# Substitutions in a minibinder against a Cellvibrionales thioesterase domain-containing protein

A glutamine sits among the largely hydrophobic strand residues of the binding site on this thioesterase domain-containing protein from Cellvibrionales. The site also takes in an exposed strand edge, a loop and a helix. All structures and outcomes here were predicted by a model rather than measured, and real binding may differ.

Target sequence: MQFVVRSVELVYQKPAVLDDILDISANLTKLSKVSFEMQQNIFRDGDLLVEAKVKIACISNDVKRPLAFPEEIHQTLKKYVC

Starting 67-residue binder: ERVVPVVAERTEDGFTFKFKLDDAKPGETVIARVRLTDGDEVLAEYRLRITVEATDDGSYLIFEFLN

In silico complex, binder last:
Amino acid sequence: MQFVVRSVELVYQKPAVLDDILDISANLTKLSKVSFEMQQNIFRDGDLLVEAKVKIACISNDVKRPLAFPEEIHQTLKKYVC
Amino acid sequence: ERVVPVVAERTEDGFTFKFKLDDAKPGETVIARVRLTDGDEVLAEYRLRITVEATDDGSYLIFEFLN
């Protein structure tokens, strides 16, 4: 089993610069049996710099086809969906 | 390309981590290999690629979310 990034929608709100200490959050917003979506935000000292909507799917290692999440992982993911 | 492993910390609302590029120069790329975990379970793993781009106003970061 491996994870793949299926899609990303990214919006730059303010510039991030070389010496920034970045705080990155990830919050699950949608969940299916084969994928989930996260809102990932990047901050500098609480100031929002970047918004990213990231969709992640589970695929098989062997045939590179979509897999349903193992039941244990799917149940754990449900705990984080807002 | 330099790869830095990151394990995100669980919060009540999701996950969080801090990241800072050390010793990076304009044009350089650093990859954070991010894992989201709950106990021993890996719920997600992806790469956050950060590129330093030089401009007239300074050095800015470009972000890419990858497999």

The binder's second strand paired with target Leu22, Ile24 and Ala26, while its fourth and fifth strands met the glutamine, Gln40. Each design was made from and compared with the working design, the best so far, and substitutions were carried forward only where stated.

## L43I + F63I

Binder Leu43 lay against target Ile73, Thr76, Leu77 and Tyr80, and binder Phe63 occupied a pocket of target Tyr12, Ala16, Leu22, Ile42 and Val50. The design ranked worse. The isoleucines retained packing only with Tyr80 and Ile42, respectively, so lost hydrophobic contact at either site may have been responsible.

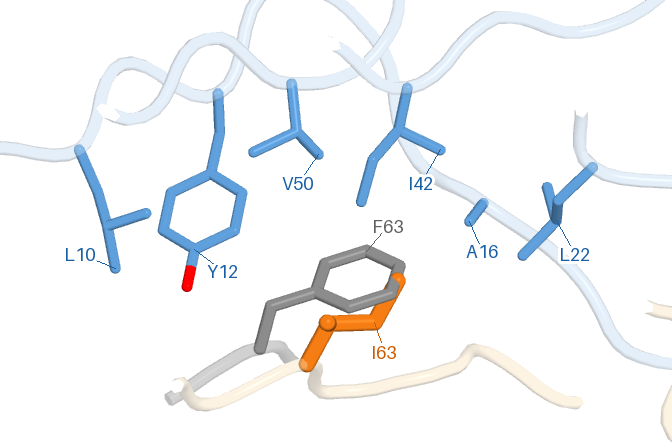
F63I among target Tyr12, Leu22 and Ile42, with the old side chain gray, the new one orange and target residues blue. Throughout, dashed lines are the polar contacts of just the one model drawn; the description keeps to bonds found in a majority of the models.

## F65Y

Binder Phe65, on the fifth strand, touched target Val8, Leu10, Gln40, Ala52 and Val54. Predicted affinity increased, and this became the working design. Tyrosine preserved those contacts, reached target Val5 and hydrogen-bonded to Gln40, probably suiting a hydrophobic patch interrupted by an amide.

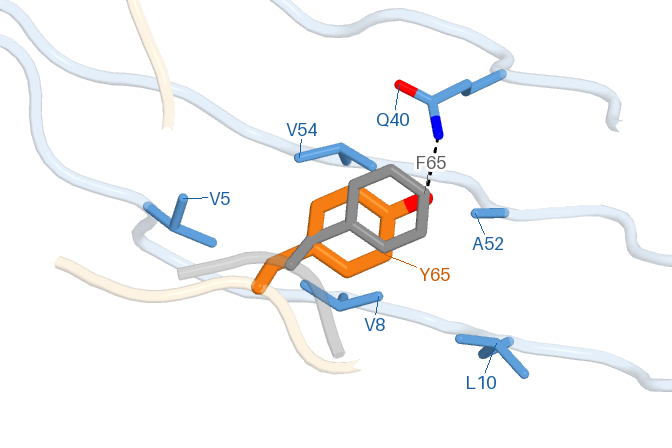
F65Y with target Val5, Val8, Gln40 and Val54.

## F19I + K20Q + L66V

Binder Phe19 paired with the backbone of target Leu22, Lys20 touched target Asp19 and Ile21, and Leu66 grazed target Val5. The combination ranked better and was kept. Ile19 added packing against target Leu22 and Ile24, Gln20 retained target Ile21, and Val66 remained peripheral. A β-branched residue may suit this paired strand, although no substitution was isolated.

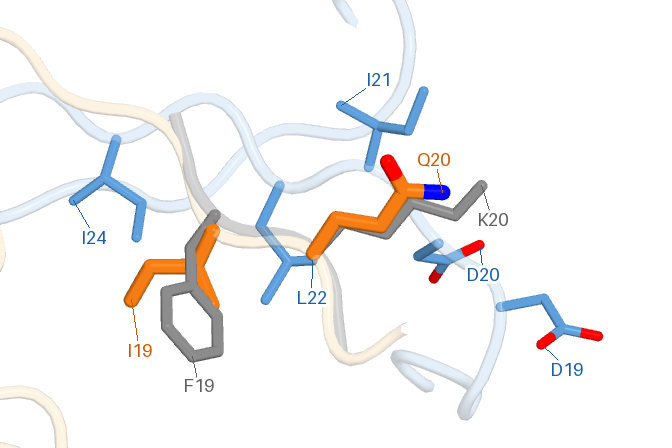
F19I and K20Q beside target Ile21, Leu22 and Ile24.

## F17Y + E45V + Y46M

Binder Phe17 rested on target Ile24, Glu45 skimmed target Phe3, and Tyr46 contacted target Met38 and Ile56 while hydrogen-bonding to Gln40. Predicted affinity was essentially unchanged. Met46 kept the hydrophobic partners but lost Gln40, which bonded to binder Tyr17 instead. Val45 stayed marginal.

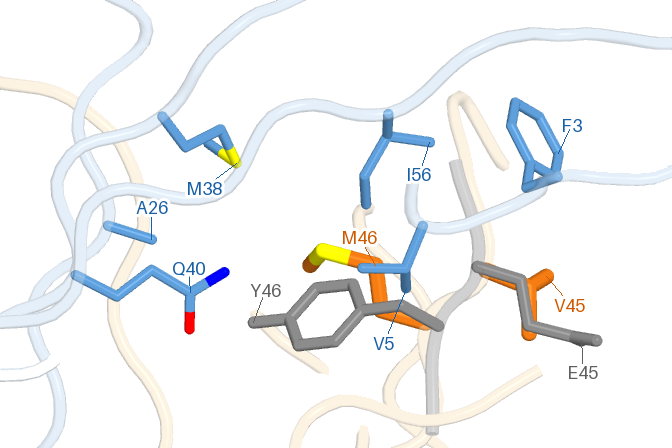
Y46M and E45V near target Phe3, Met38, Gln40 and Ile56.

## R10Y + L61G + N67K

Binder Arg10 hydrogen-bonded to target Tyr80, Leu61 covered target Ala16, Val17 and Leu18, and Asn67 bonded to the backbone of target Val5. The predicted effect was strongly negative. Both hydrogen bonds disappeared, and Gly61 kept only its backbone pairing. Any of these losses, or glycine's flexibility within a strand, could have contributed.

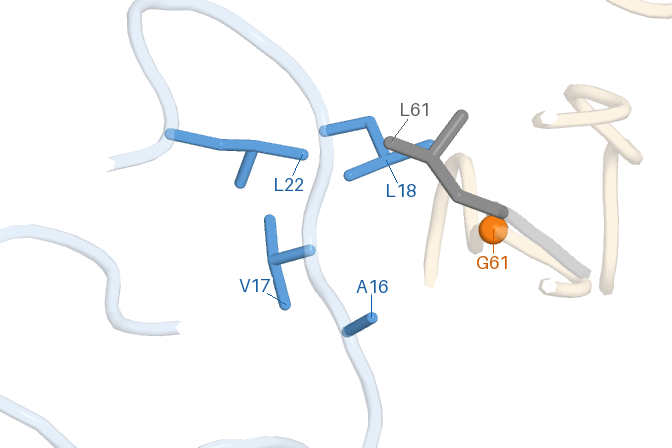
L61G beside target Ala16, Val17 and Leu18.

## A24S + Y46F

Binder Ala24, in a loop, scarcely reached target Leu18, while the Tyr46 hydroxyl bonded to target Gln40. The design ranked about the same. Ser24 stayed peripheral, and Phe46 lay against target Gln40 and Ile56, suggesting that the hydroxyl was dispensable.

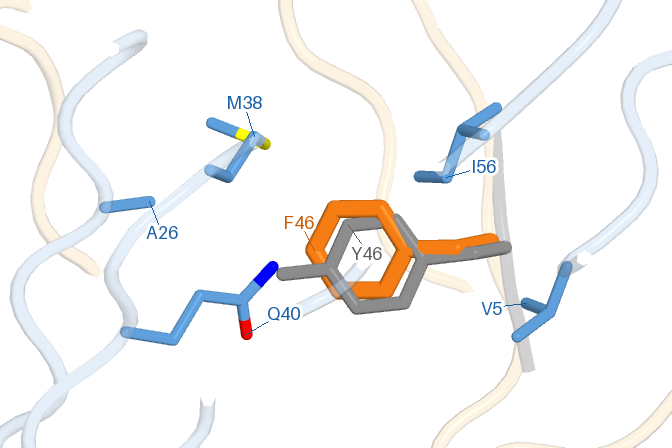
Y46F with target Met38, Gln40 and Ile56.

## Y46H + L48V + N67H

Binder Tyr46 engaged target Met38, Gln40 and Ile56, Leu48 brushed Gln40, and Asn67 met target Val4 and Val5. The computed effect was neutral. His46 kept the Gln40 bond and Ile56 contact, Val48 had no steady partner, and His67 touched only Val4. The terminal hydrogen bond to Val5 therefore seemed inessential.

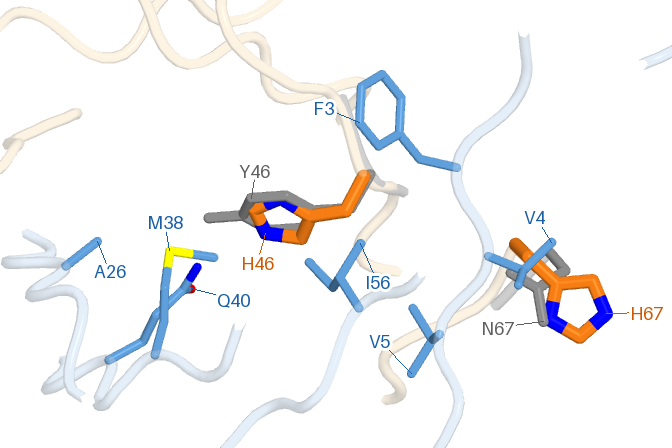
Y46H and N67H with target Val4, Val5, Gln40 and Ile56.

## S59L + L61F + Y65P

Binder Ser59 and Leu61 paired with the target loop at Leu18 and Ala16, and Tyr65 bonded to target Gln40. Predicted affinity decreased. The backbone bonds shifted to target Ala16 and Tyr12, while Pro65 lost target Gln40, Ala52 and Val54. The fifth strand apparently slipped, perhaps through added bulk or proline's poor fit in strands.

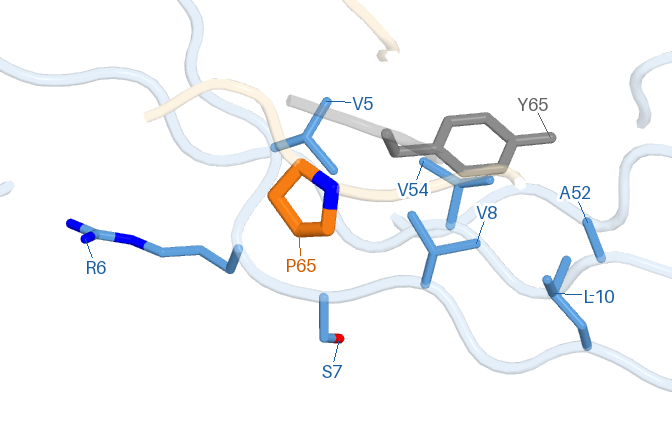
Y65P near target Val5, Ser7 and Val8.

## E41L + Y46F

Binder Glu41 touched target Ile73 and bonded to Thr76, but lay near the like charge of target Glu72; binder Tyr46 bonded to Gln40. The pair was computed to be favorable and entered the working design. Leu41 lay against all these helix residues, and Phe46 against target Gln40 and Ile56. Relief of repulsion is a plausible reason, since Y46F had been neutral alongside A24S, but E41L was never tested alone.

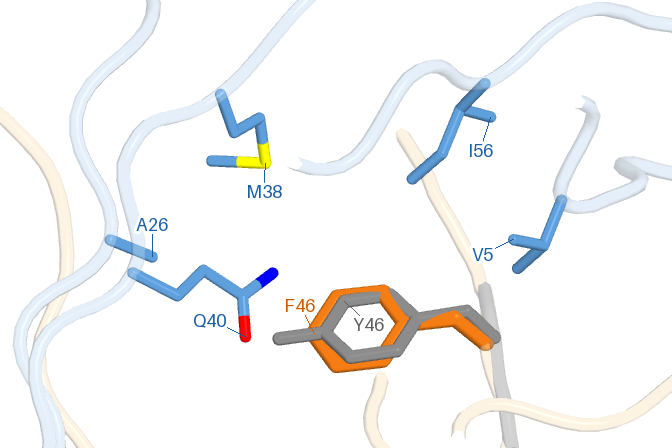
Y46F beside target Gln40 and Ile56.

## F17Y

Binder Phe17 met target Ile24 through both backbone and side chain. The ranking hardly moved. Tyr17 added a hydrogen bond to target Gln40, which perhaps only repaid the cost of removing its hydroxyl from water.

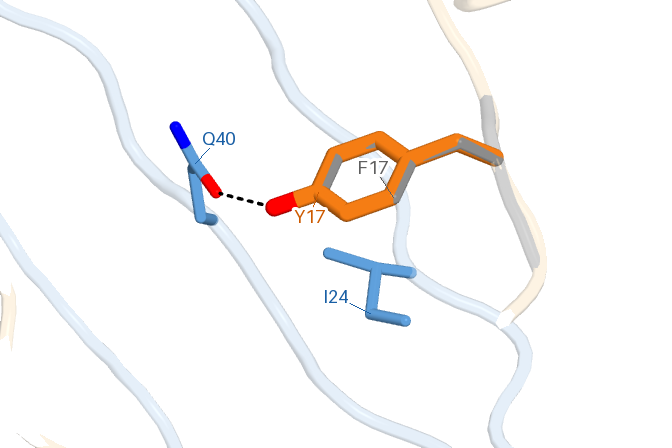
F17Y with target Ile24 and Gln40.

## L41F + F46I

Binder Leu41 covered target Glu72, Ile73 and Thr76, and Phe46 covered target Gln40 and Ile56. The predicted effect was negative. Phe41 lost Thr76, and Ile46 only grazed the target, suggesting that shape mattered as well as hydrophobicity at one or both positions.

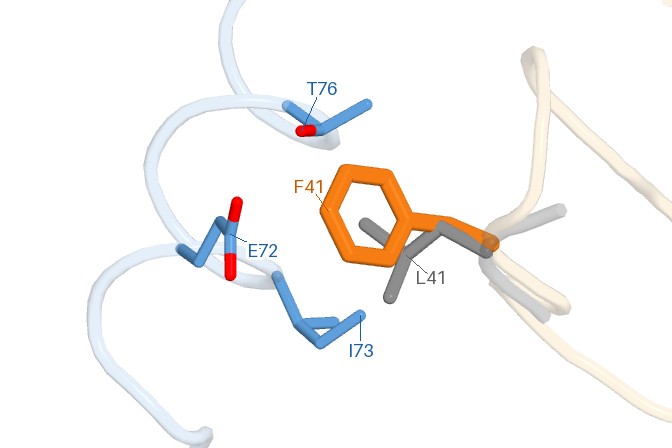
L41F against target Glu72, Ile73 and Thr76.

## A24L + L61M

Binder Ala24 lay at the fringe of target Leu18, whereas Leu61 spanned target Ala16 to Leu18. Predicted affinity held steady. Leu24 remained marginal, and Met61 exchanged target Val17 for Leu22, so a flexible hydrophobic chain appeared an adequate replacement.

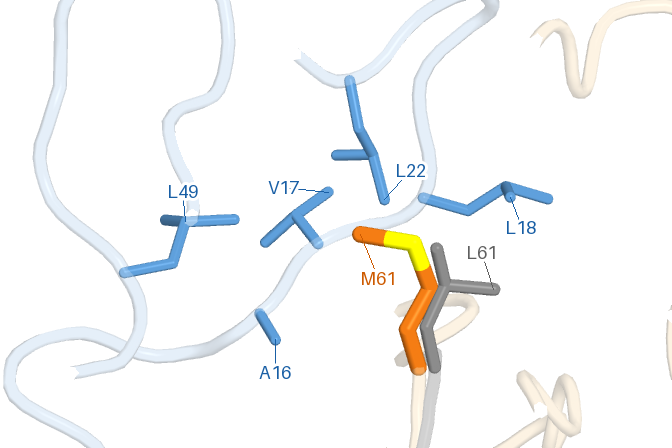
L61M with target Ala16, Val17, Leu18 and Leu22.

## F63Y

Binder Phe63 filled the pocket around target Tyr12, Leu22 and Ile42. This design ranked far worse. Tyr63 kept most contacts but lost target Ala16, and the backbone bond from binder Ser59 to target Leu18 disappeared. The hydroxyl found no partner, and its burial was probably costly.

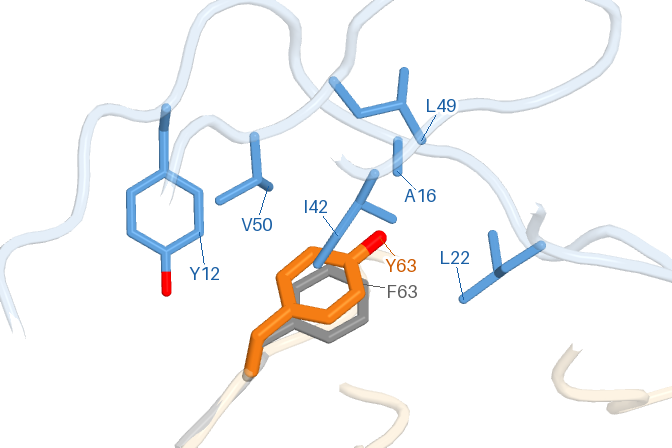
F63Y among target Tyr12, Leu22, Ile42 and Val50.

## F63V

Besides filling the pocket, binder Phe63 bonded through its backbone to target Tyr12. The substitution was computed to be roughly neutral. Val63 kept that bond but gave up the pocket packing, and the contacts do not explain why this was tolerated.

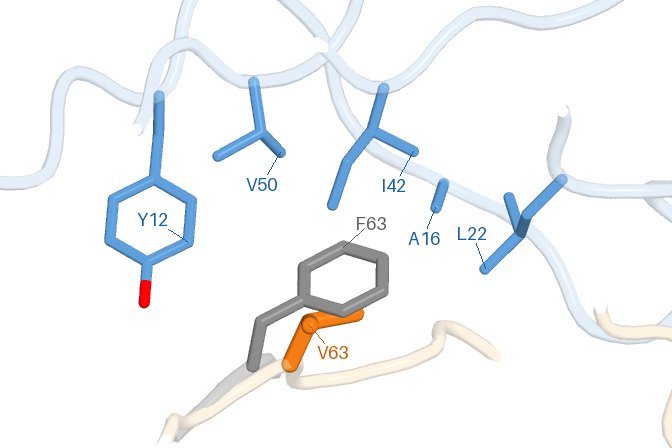
F63V with target Tyr12, Ala16, Leu22 and Ile42.

## I19L + A44I + I50W

Binder Ile19 touched target Leu22 and Ile24, Ala44 touched target Phe36, and Ile50 had no consistent partner. Predicted affinity decreased sharply. Leu19 lost Leu22, which binder Trp50 now met, and Ile44 reached target Met38 and Leu77. The added bulk may have displaced neighbors, as binder Leu41 and Phe46 both lost packing.

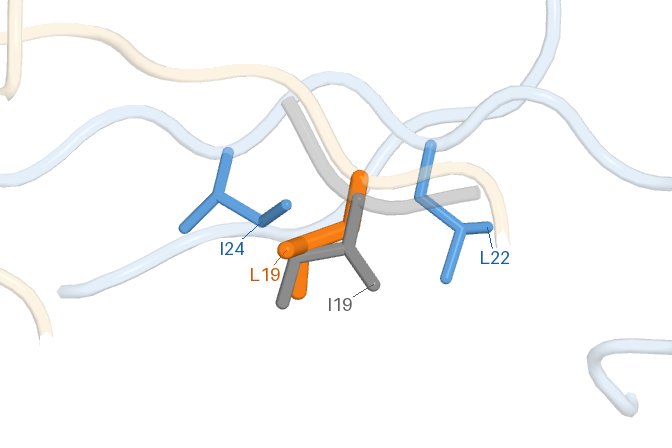
I19L beside target Leu22 and Ile24.

## D13N + F17R + Y65W

Binder Asp13 skirted target Asn27 and Cys82, Phe17 lay on target Ile24, and Tyr65 bonded to target Gln40. The set was computed to be highly unfavorable. Asn13 stayed peripheral and Trp65 preserved the tyrosine's contacts, but Arg17 lost the Ile24 packing. A charge in hydrophobic surroundings is one possible cause, though it was not isolated.

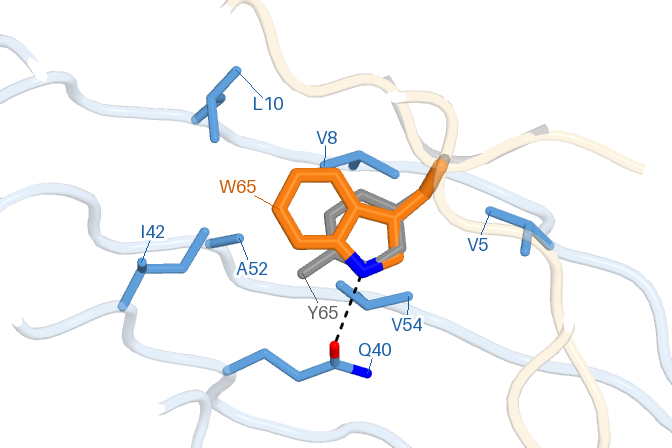
Y65W among target Val8, Leu10, Gln40 and Val54.

## L21V + F63W

Binder Leu21 lightly touched target Leu18, and Phe63 sat in the pocket beside target Tyr12. The design ranked worse. Val21 gained packing with Leu18 and backbone pairing with target Asp19, while Trp63 reached target Ile24 but lost packing with Tyr12, Ala16 and Val50. The larger ring may have fitted poorly, although L21V could also have contributed.

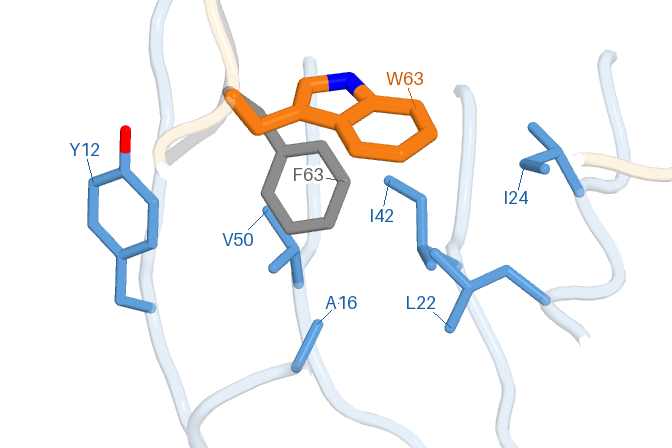
F63W with target Tyr12, Leu22, Ile24 and Ile42.

## F19I + K20Q + E41L + Y46F + F65Y + L66V

The best design overall carried these substitutions. It ranked far better than the start, and its interface was predicted with confidence.

Final sequence: ERVVPVVAERTEDGFTFKIQLDDAKPGETVIARVRLTDGDLVLAEFRLRITVEATDDGSYLIFEYVN

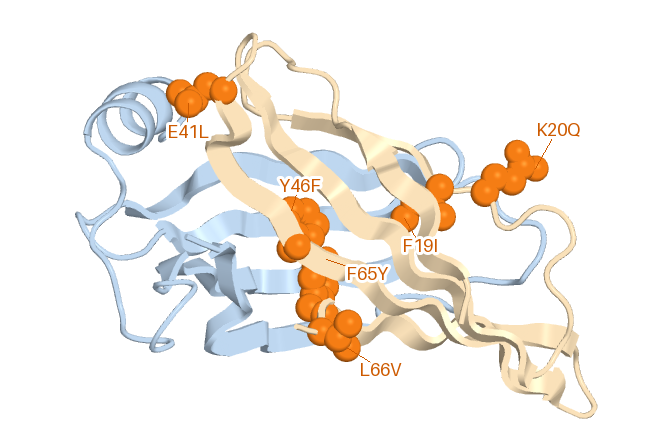
The final complex, with the target pale blue, the binder pale orange and side chains that differ from the start as orange spheres.

## What the target wants from a binder

The predictions favored backbone pairing through binder positions 15, 17, 19, 59 and 61, supported by hydrophobic side chains: an aromatic ring at 17, isoleucine at 19, and leucine or methionine at 61. Against the target helix, the favored design placed leucines at 41 and 43, with binder Arg10 and Asp38 bonding to target Tyr80.

Tyrosine at binder position 65 gave the clearest individual predicted gain, whereas hydrogen bonds to target Gln40 from positions 17 and 46 appeared optional. Position 46 accepted side chains that still reached target Ile56, and position 63 accepted phenylalanine or valine.

The predictions clearly disfavored tyrosine at 63. With less certainty, because the substitutions came in combinations, they also argued against tryptophan there, a charge at 17, an acid facing target Glu72, extra bulk at 44 and 50, and glycine or proline in the fifth strand.